A protein surface crowded with both acidic and basic side chains poses an awkward chemical problem. Water already solvates those groups well, so a binder must repay the cost of displacing it with well-placed charges, hydrogen bonds and close packing. The site here is such a surface, formed mostly by helices and loops of a host attachment protein from Planctomycetia.

The target sequence is: MSMKAGVWIDHHKAVLIRMTSEGEEITQINSNAEKPFSSAAGSGSDGEHPKNYQSENKQEHKFMNQLNGFYDEVLKALNGADPLLILGPGEAKGEFQKRLQHQHFPARAIEIATADKMSDRQIAARVREHFEASESR

The starting design, a helical minibinder of 82 residues, is: SLFDIINGALDGDYSRKEIKKKVKKALKNASKKDRKKVLKIVLKLFDGKATKKEFLKLIKLVPPKYRGYLRKRARRYLRANN

Here is the predicted structure of the unmutated complex.
């Protein structure tokens, strides 16, 4: 049985829509990545000094390592998907696509598109409509 | 702040509607022309389509202490999304 999948992804979560002849399955995977200049960084930035570059560099490295771990967890959950649709806002969708390439993810039909914030139900509908349009044409 | 808006757009924290609202608020004392220019670039960040030149324009508008971080973020962005 072939599996088609869509994933809506940002730096905080991924919502996976996995579709087979037996139905669709919705799964959420949460990121644990800690932003260098999030609300937590704001609470620690009472002295907004230029010397934060050294701390920023270490925090940025940690953040990207955590994101890559998250992306690896998502790609593992998408194992066997072909075609794959990648959706999302911001930079995560491009980062995830690059991670798939780096990890030699075997899908031959990968598409990427910008998508705004959506509910899980809206994501499922968007993914379903995408693959249904491909089939009827 | 503009710094927070840039990071949120890149991280996926905000919808397009929220970005538009936040840019209007953060730049309420700027000209309408300048606000539209900033908004256009931030939405390009959201789409993964901002150029290096466009990203650098935003970097010039944030406090100097954040510019080093954003330059590094821009390099990563351009590798992943261009």
């Amino acid at each position: 049985m072939s599996m088609k999948a869509g994933v809506w992804i940002d730096h905080h979560k991924a919502v996976l829509i996995r579709m087979t002849s037996e139905g669709e399955e919705i799964t959420q995977i949460n990121s644990n990545a800690e932003k260098p200049f999030s609300s937590a960084a704001g609470s620690g930035s009472d002295g907004e000094h230029p010397k934060n570059y050294q701390s920023e560099n270490k925090q940025e490295h940690k953040f990207m390592n955590q994101l890559n771990g998250f992306y690896d967890e998502v790609l593992k959950a998408l194992n066997g998907a072909d075609p794959l649709l990648i959706l999302g806002p911001g930079e995560a969708k491009g980062e995830f696509q690059k991670r798939l390439q780096h990890q030699h993810f075997p899908a031959r039909a990968i598409e990427i598109a910008t998508a705004d914030k959506m509910s899980d139900r809206q994501i499922a509908a968007r993914v379903r409509e995408h693959f249904e349009a491909s089939e009827s044409r | 702040s503009l710094f927070d808006i840039i990071n949120g757009a890149l991280d996926g924290d905000y919808s397009r509607k929220e970005i538009k609202k936040k840019v209007k608020k953060a730049l309420k004392n700027a000209s309408k022309k300048d606000r539209k220019k900033v908004l256009k670039i931030v939405l390009k960040l959201f789409d993964g389509k901002a150029t290096k030149k466009e990203f650098l324009k935003l970097i010039k508008l944030v406090p100097p202490k954040y510019r080093g971080y954003l330059r590094k973020r821009a390099r990563r962005y351009l590798r992943a999304n261009n």

All structures and binding outcomes here are predictions from modelled interfaces, not measurements. Each step makes one mutation in the binder and is compared with the baseline, the best design up to that point.

The binder's Asp47, in helix 3, hydrogen bonds through its backbone to the target's Thr114. Is D47Q predicted to give a better, worse or equivalent binder? A worse one. Gln47 rests against Thr114 without that bond, while the binder's Ser15 and Arg16 gain contacts with the target's Asp116. The longer, neutral side chain may seat this part of the binder less well.

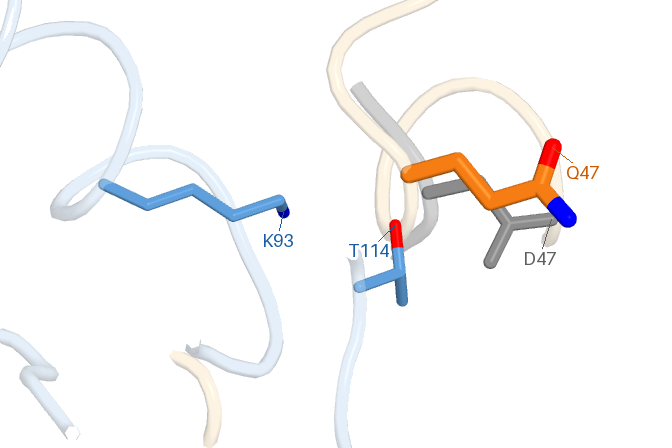
D47Q is shown near the target's Lys93 and Thr114, with the old side chain gray, the new one orange and target residues blue. Here and below, any dashes link polar atoms that lie close in one sampled model; only those that persist from model to model count as bonds in the text.

Arg73, in the binder's helix 5, forms a salt bridge with the target's Glu91. If R73Y were made, would you expect a stronger or weaker binder? Much weaker, the prediction says, and the complex can no longer be modelled reliably. Tyrosine has neither the positive charge nor the flexible reach of arginine, both of which probably matter for meeting this carboxylate.

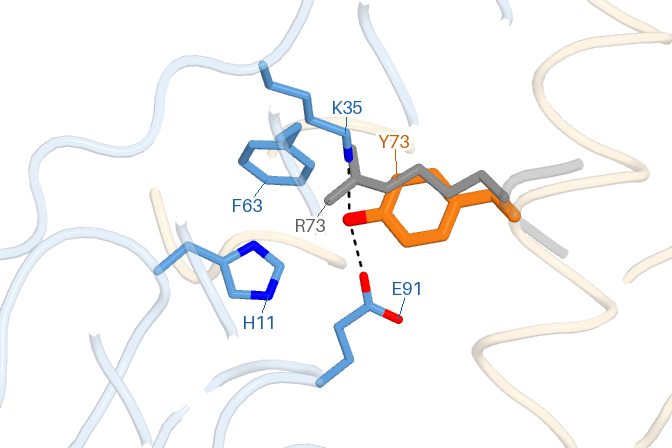
R73Y is shown with the target's His11, Lys35, Phe63 and Glu91.

Also in helix 5, the binder's Lys65 leans on the target's Pro50. Does K65Q damage predicted binding? It doesn't; binding is about stable. Gln65 makes no consistent contact with the target, which suggests that the touch on proline contributes little. The baseline keeps Lys65.

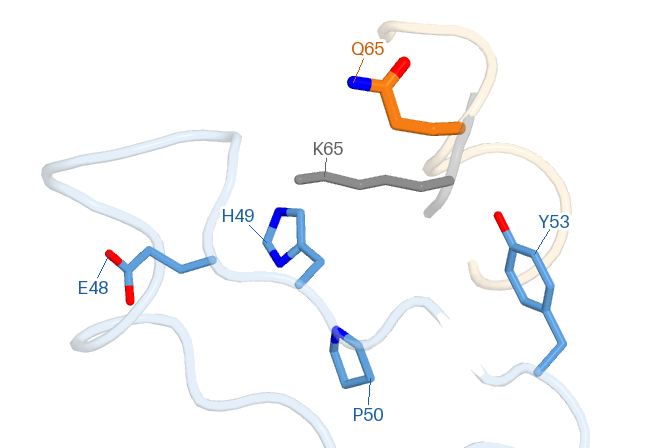
K65Q is shown with the target's Glu48, His49, Pro50 and Tyr53.

Near the end of helix 5, the binder's Asn81 grazes the target's Gly90, Glu91 and Gly94. Does N81K improve predicted binding? No, it makes it worse. Lys81 finds no lasting partner, although the backbone of the binder's Arg79 gains a hydrogen bond to the target's Lys98. A nearby glutamate evidently does not guarantee a salt bridge, and the compact asparagine may simply fit better.

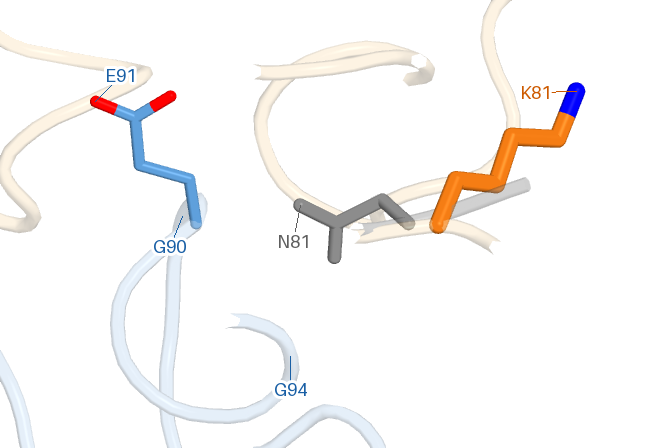
N81K is shown with the target's Gly90, Glu91 and Gly94.

Asp11, in the binder's helix 1, lies against the target's His11 and Lys35. It hydrogen bonds to the histidine through both backbone and side chain and forms a salt bridge with the lysine, but also sits near the like-charged Glu91. How is predicted binding affected by D11N? Very negatively, with no trustworthy placement of the binder. Asparagine keeps the shape and removes the charge, so attraction to Lys35 probably outweighs any repulsion from Glu91.

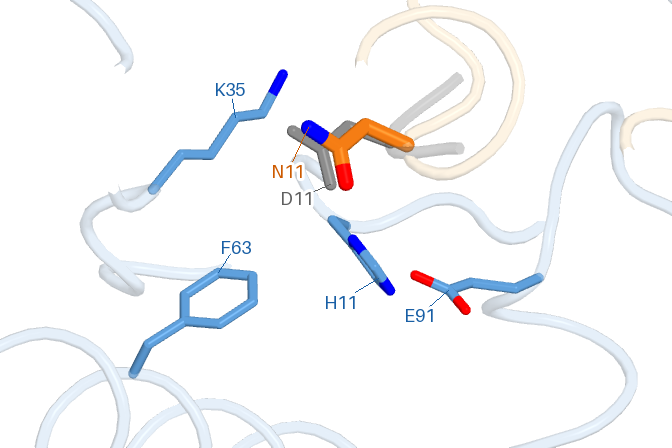
D11N is shown with the target's His11, Lys35, Phe63 and Glu91.

The binder's Gly12, in the loop after helix 1, brushes the target's Asp10, Pro89 and Lys117. Is G12S better, worse or equivalent in the prediction? Far worse, and the model settles on no dependable arrangement. Such light contacts do not explain the loss. Glycine may allow a backbone turn that serine resists, or there may be no room for a side chain.

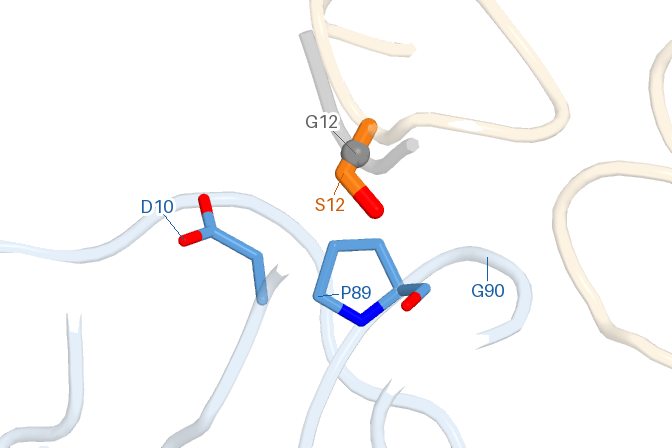
G12S is shown with the target's Asp10, Pro89 and Gly90.

Tyr69, in the binder's helix 5, nestles against the target's Pro36, Phe37 and Glu56. Would Y69V make a stronger or weaker binder in the model? Weaker. Val69 only skims Glu56, and the binder's Phe3 loses the target's Phe37, although its Arg76 gains salt bridges to Glu91 and Glu95. Lost packing may matter in this pose, as may the poor fit of a beta-branched residue in a helix.

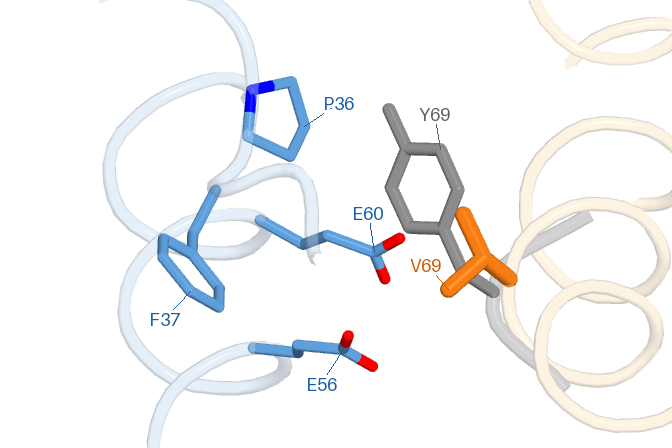
Y69V is shown with the target's Pro36, Phe37, Glu56 and Glu60.

The binder's Phe46, in helix 3, covers the target's Pro89, Thr114 and Asp116, while its backbone hydrogen bonds to Gly90 and Lys93. Is F46S expected to damage binding? It is; predicted binding suffers. Ser46 keeps the backbone bonds and adds a hydrogen bond to the Pro89 backbone, and the binder's Asp47 settles against Thr114. Serine itself, however, seems too short to reach Thr114 and Asp116.

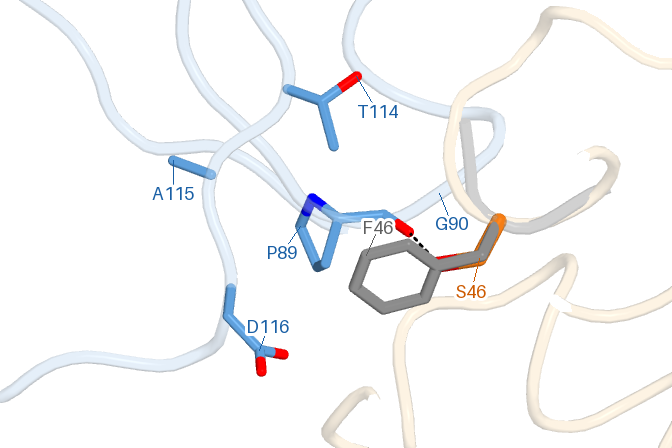
F46S is shown with the target's Pro89, Gly90, Thr114, Ala115 and Asp116.

Arg79, late in the binder's helix 5, makes only glancing contact with the target's Lys98. Does R79N improve modelled binding? Yes, and it becomes the baseline. The backbone of Asn79 hydrogen bonds to Lys98. That bond also appeared with N81K, so it is unlikely to be the whole reason; removing a positive charge beside the lysine may help.

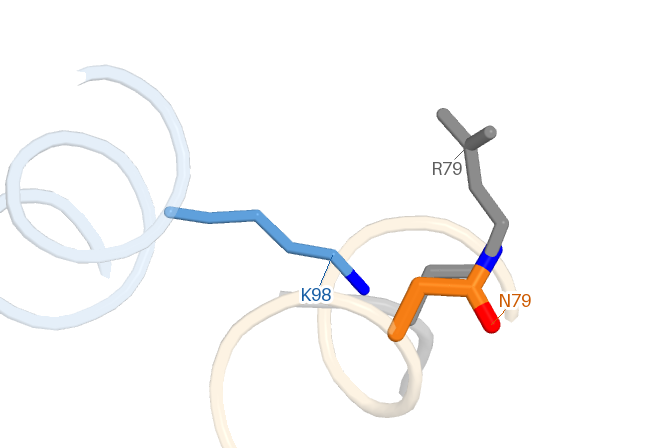
R79N is shown with the target's Lys98.

In this baseline, the binder's Arg73 still pairs with the target's Glu91. What does R73H do to predicted binding? It weakens it greatly. His73 touches Glu91 and hydrogen bonds to it, but the salt bridge is gone. Contacts shuffle elsewhere too: the binder's Asn7 gains a hydrogen bond to the target's Lys35, while its Asp13 loses a salt bridge there. Histidine is mostly uncharged, so, like tyrosine, it probably cannot supply the cation Glu91 favors.

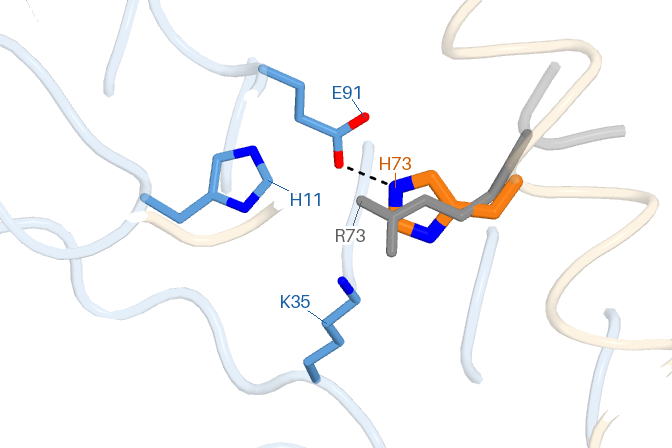
R73H is shown with the target's His11, Lys35 and Glu91.

Asp4, in the binder's helix 1, touches and hydrogen bonds to the target's Ser39. Would you predict D4K to be better, worse or equivalent? It comes out better and joins R79N in the baseline. Lys4 has no persistent target contact, so the contacts do not explain the gain. A longer-range attraction to the target's acidic groups is one possibility.

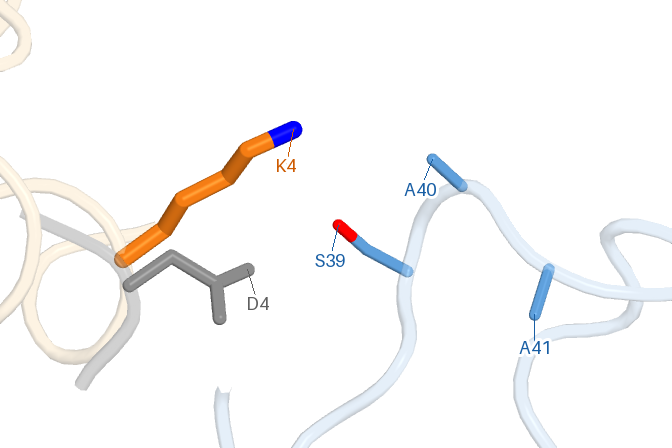
D4K is shown with the target's Ser39, Ala40 and Ala41.

The binder's Asp11 retains its hydrogen bonds to the target's His11 and its salt bridge to Lys35, with Glu91 close by. If D11L were made, would predicted binding be stronger or weaker? Far weaker, without a credible docked structure. Leucine offers neither charge nor side-chain hydrogen bonding. Together with D11N, this points to a need for the carboxylate itself.

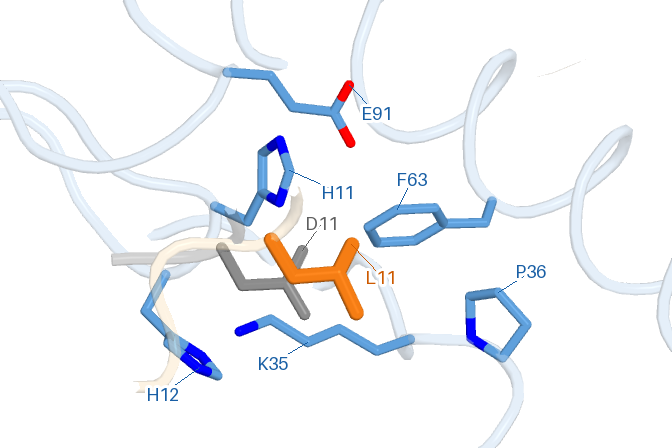
D11L is shown with the target's His11, His12, Lys35, Pro36, Phe63 and Glu91.

Tyr77, in the binder's helix 5, rests against the target's Glu91 in the starting model. Does Y77E harm predicted binding? It does, severely, and the binder's position becomes uncertain. The mutation removes a broad ring and puts a negative charge near Glu91. Repulsion and lost packing, perhaps within the binder too, are both plausible causes.

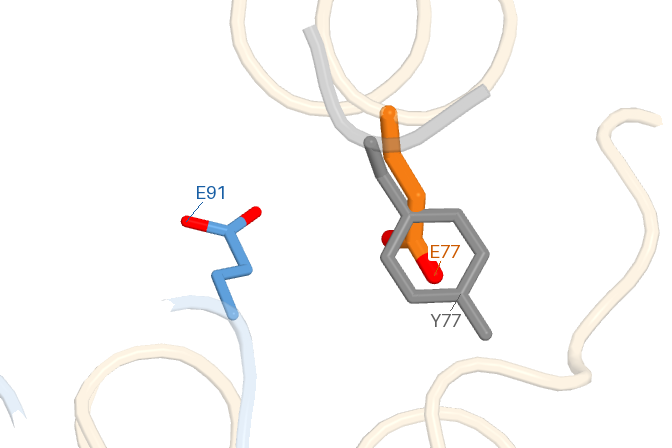
Y77E is shown with the target's Glu91.

Leu10, in the binder's helix 1, presses against the target's Glu91, and their backbones share a hydrogen bond. Is L10V predicted to improve binding? No, it makes it much worse, leaving no reliable model of the complex. Valine is still hydrophobic, but it is shorter and branches next to the backbone, which may disturb the helix end that presents this bond.

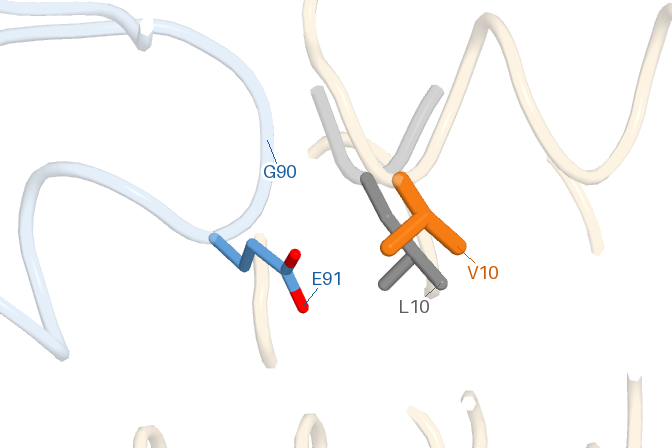
L10V is shown with the target's Gly90 and Glu91.

The binder's Phe46 still spans the target's Pro89, Thr114 and Asp116, with backbone bonds to Gly90 and Lys93. How is predicted binding affected by F46K? Positively, and the mutation is carried into the baseline. Lys46 lies along Thr114, hydrogen bonds to the Pro89 backbone and forms a salt bridge with Asp116. It keeps the bond to Lys93, though not the one to Gly90. Lysine seems to supply the reach serine lacks, plus a complementary charge.

The pose also shifts. The binder's Asp47 gains a side-chain hydrogen bond to Thr114, while its Phe3 leaves the target's Phe37, its Leu10 no longer presses on Glu91, and its Asp11 loses the backbone bond to His11.

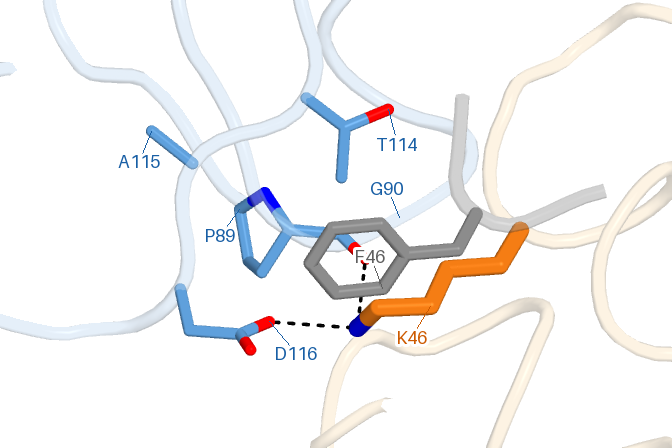
F46K is shown with the target's Pro89, Gly90, Thr114, Ala115 and Asp116.

Ala80, in the binder's helix 5, sits against the target's Glu95. Is A80M better, worse or equivalent for predicted binding? Far worse. Met80 holds no consistent target contact, although the binder's Tyr66 picks up the target's His49. The helices may approach too closely here for a long side chain.

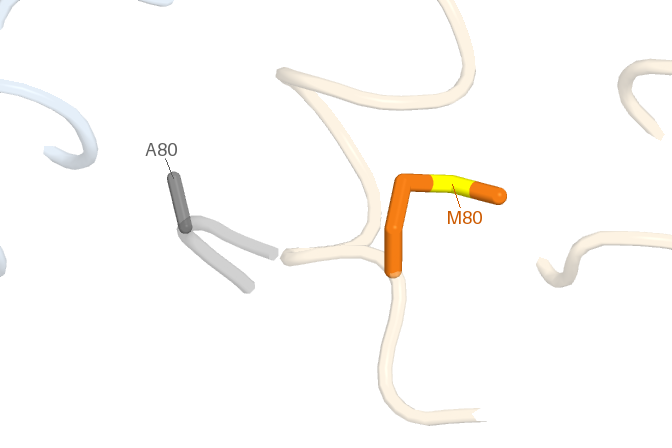
A80M is shown with the earlier binder superimposed on the new pose and no target residue near enough to draw.

Lys72, in the binder's helix 5, hydrogen bonds to the target's Asn57. Would K72L give a stronger or weaker binder in the model? Neither; it is comparable, and Lys72 stays. Leu72 fits against Glu56, Asn57 and Glu60, while the binder's Tyr66 and Tyr69 gain contacts with the target's His49 and Glu56, respectively. The added packing may roughly offset the lost hydrogen bond.

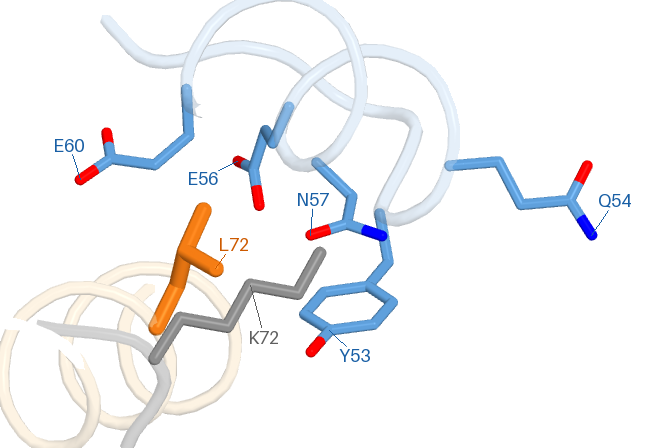
K72L is shown with the target's Tyr53, Gln54, Glu56, Asn57 and Glu60.

In the present baseline, the binder's Tyr69 lies against the target's Ser39. Does Y69N damage predicted binding? It doesn't; binding is roughly stable, and the baseline is unchanged. Asn69 only brushes the target's Ala41. The contrast with Y69V may reflect context, since the ring has already left Pro36 and Phe37 and has less packing to lose.

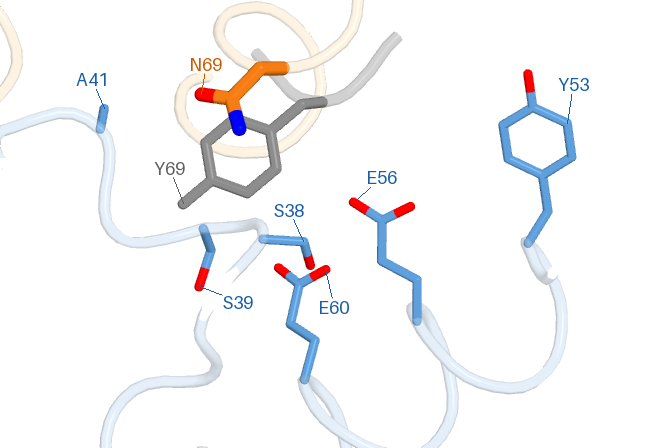
Y69N is shown with the target's Ser38, Ser39, Ala41, Tyr53, Glu56 and Glu60.

The best design overall carries D4K+F46K+R79N. Its interface is modelled with confidence, and it is predicted to bind far better than the starting design.

Its sequence is: SLFKIINGALDGDYSRKEIKKKVKKALKNASKKDRKKVLKIVLKLKDGKATKKEFLKLIKLVPPKYRGYLRKRARRYLNANN

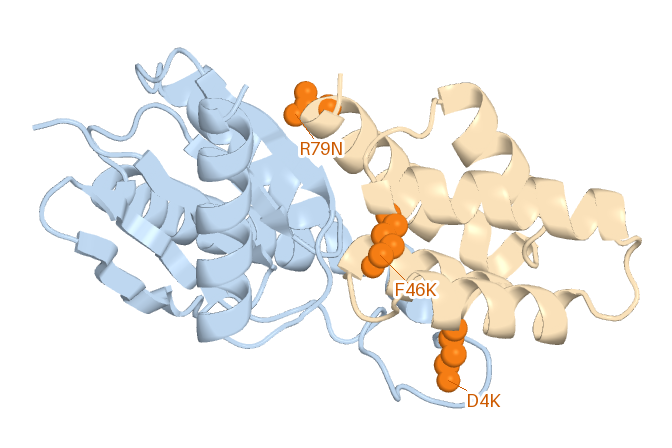
The whole final complex is shown with the target pale blue, the binder pale orange and the side chains that differ from the start as orange spheres.

The predictions favor a binder that meets this target's charges precisely. The target's Glu91 is central: the binder's Leu10 bonds to its backbone, and Arg73 and Arg76 form salt bridges with it, the latter also reaching Glu95 and Met64. The target's Lys35 calls for a carboxylate at binder position 11. Its Pro89, Thr114 and Asp116 are best served by a long, positive side chain at position 46, with aspartate beside it at 47.

Shape matters too, and the models prefer leucine at 10, glycine at 12, tyrosine at 77 and a small alanine at 80. At the margins they favor lysine at 4 and asparagine at 79 and 81, for less certain reasons. Positions 65 and 72 tolerate the replacements tried, as does 69 with asparagine in the later pose. The changes to avoid are neutralizing 11 or 73, placing an acid at 77, shrinking 46 to serine, using valine at 10 or 69, and adding bulk at 12 or 80.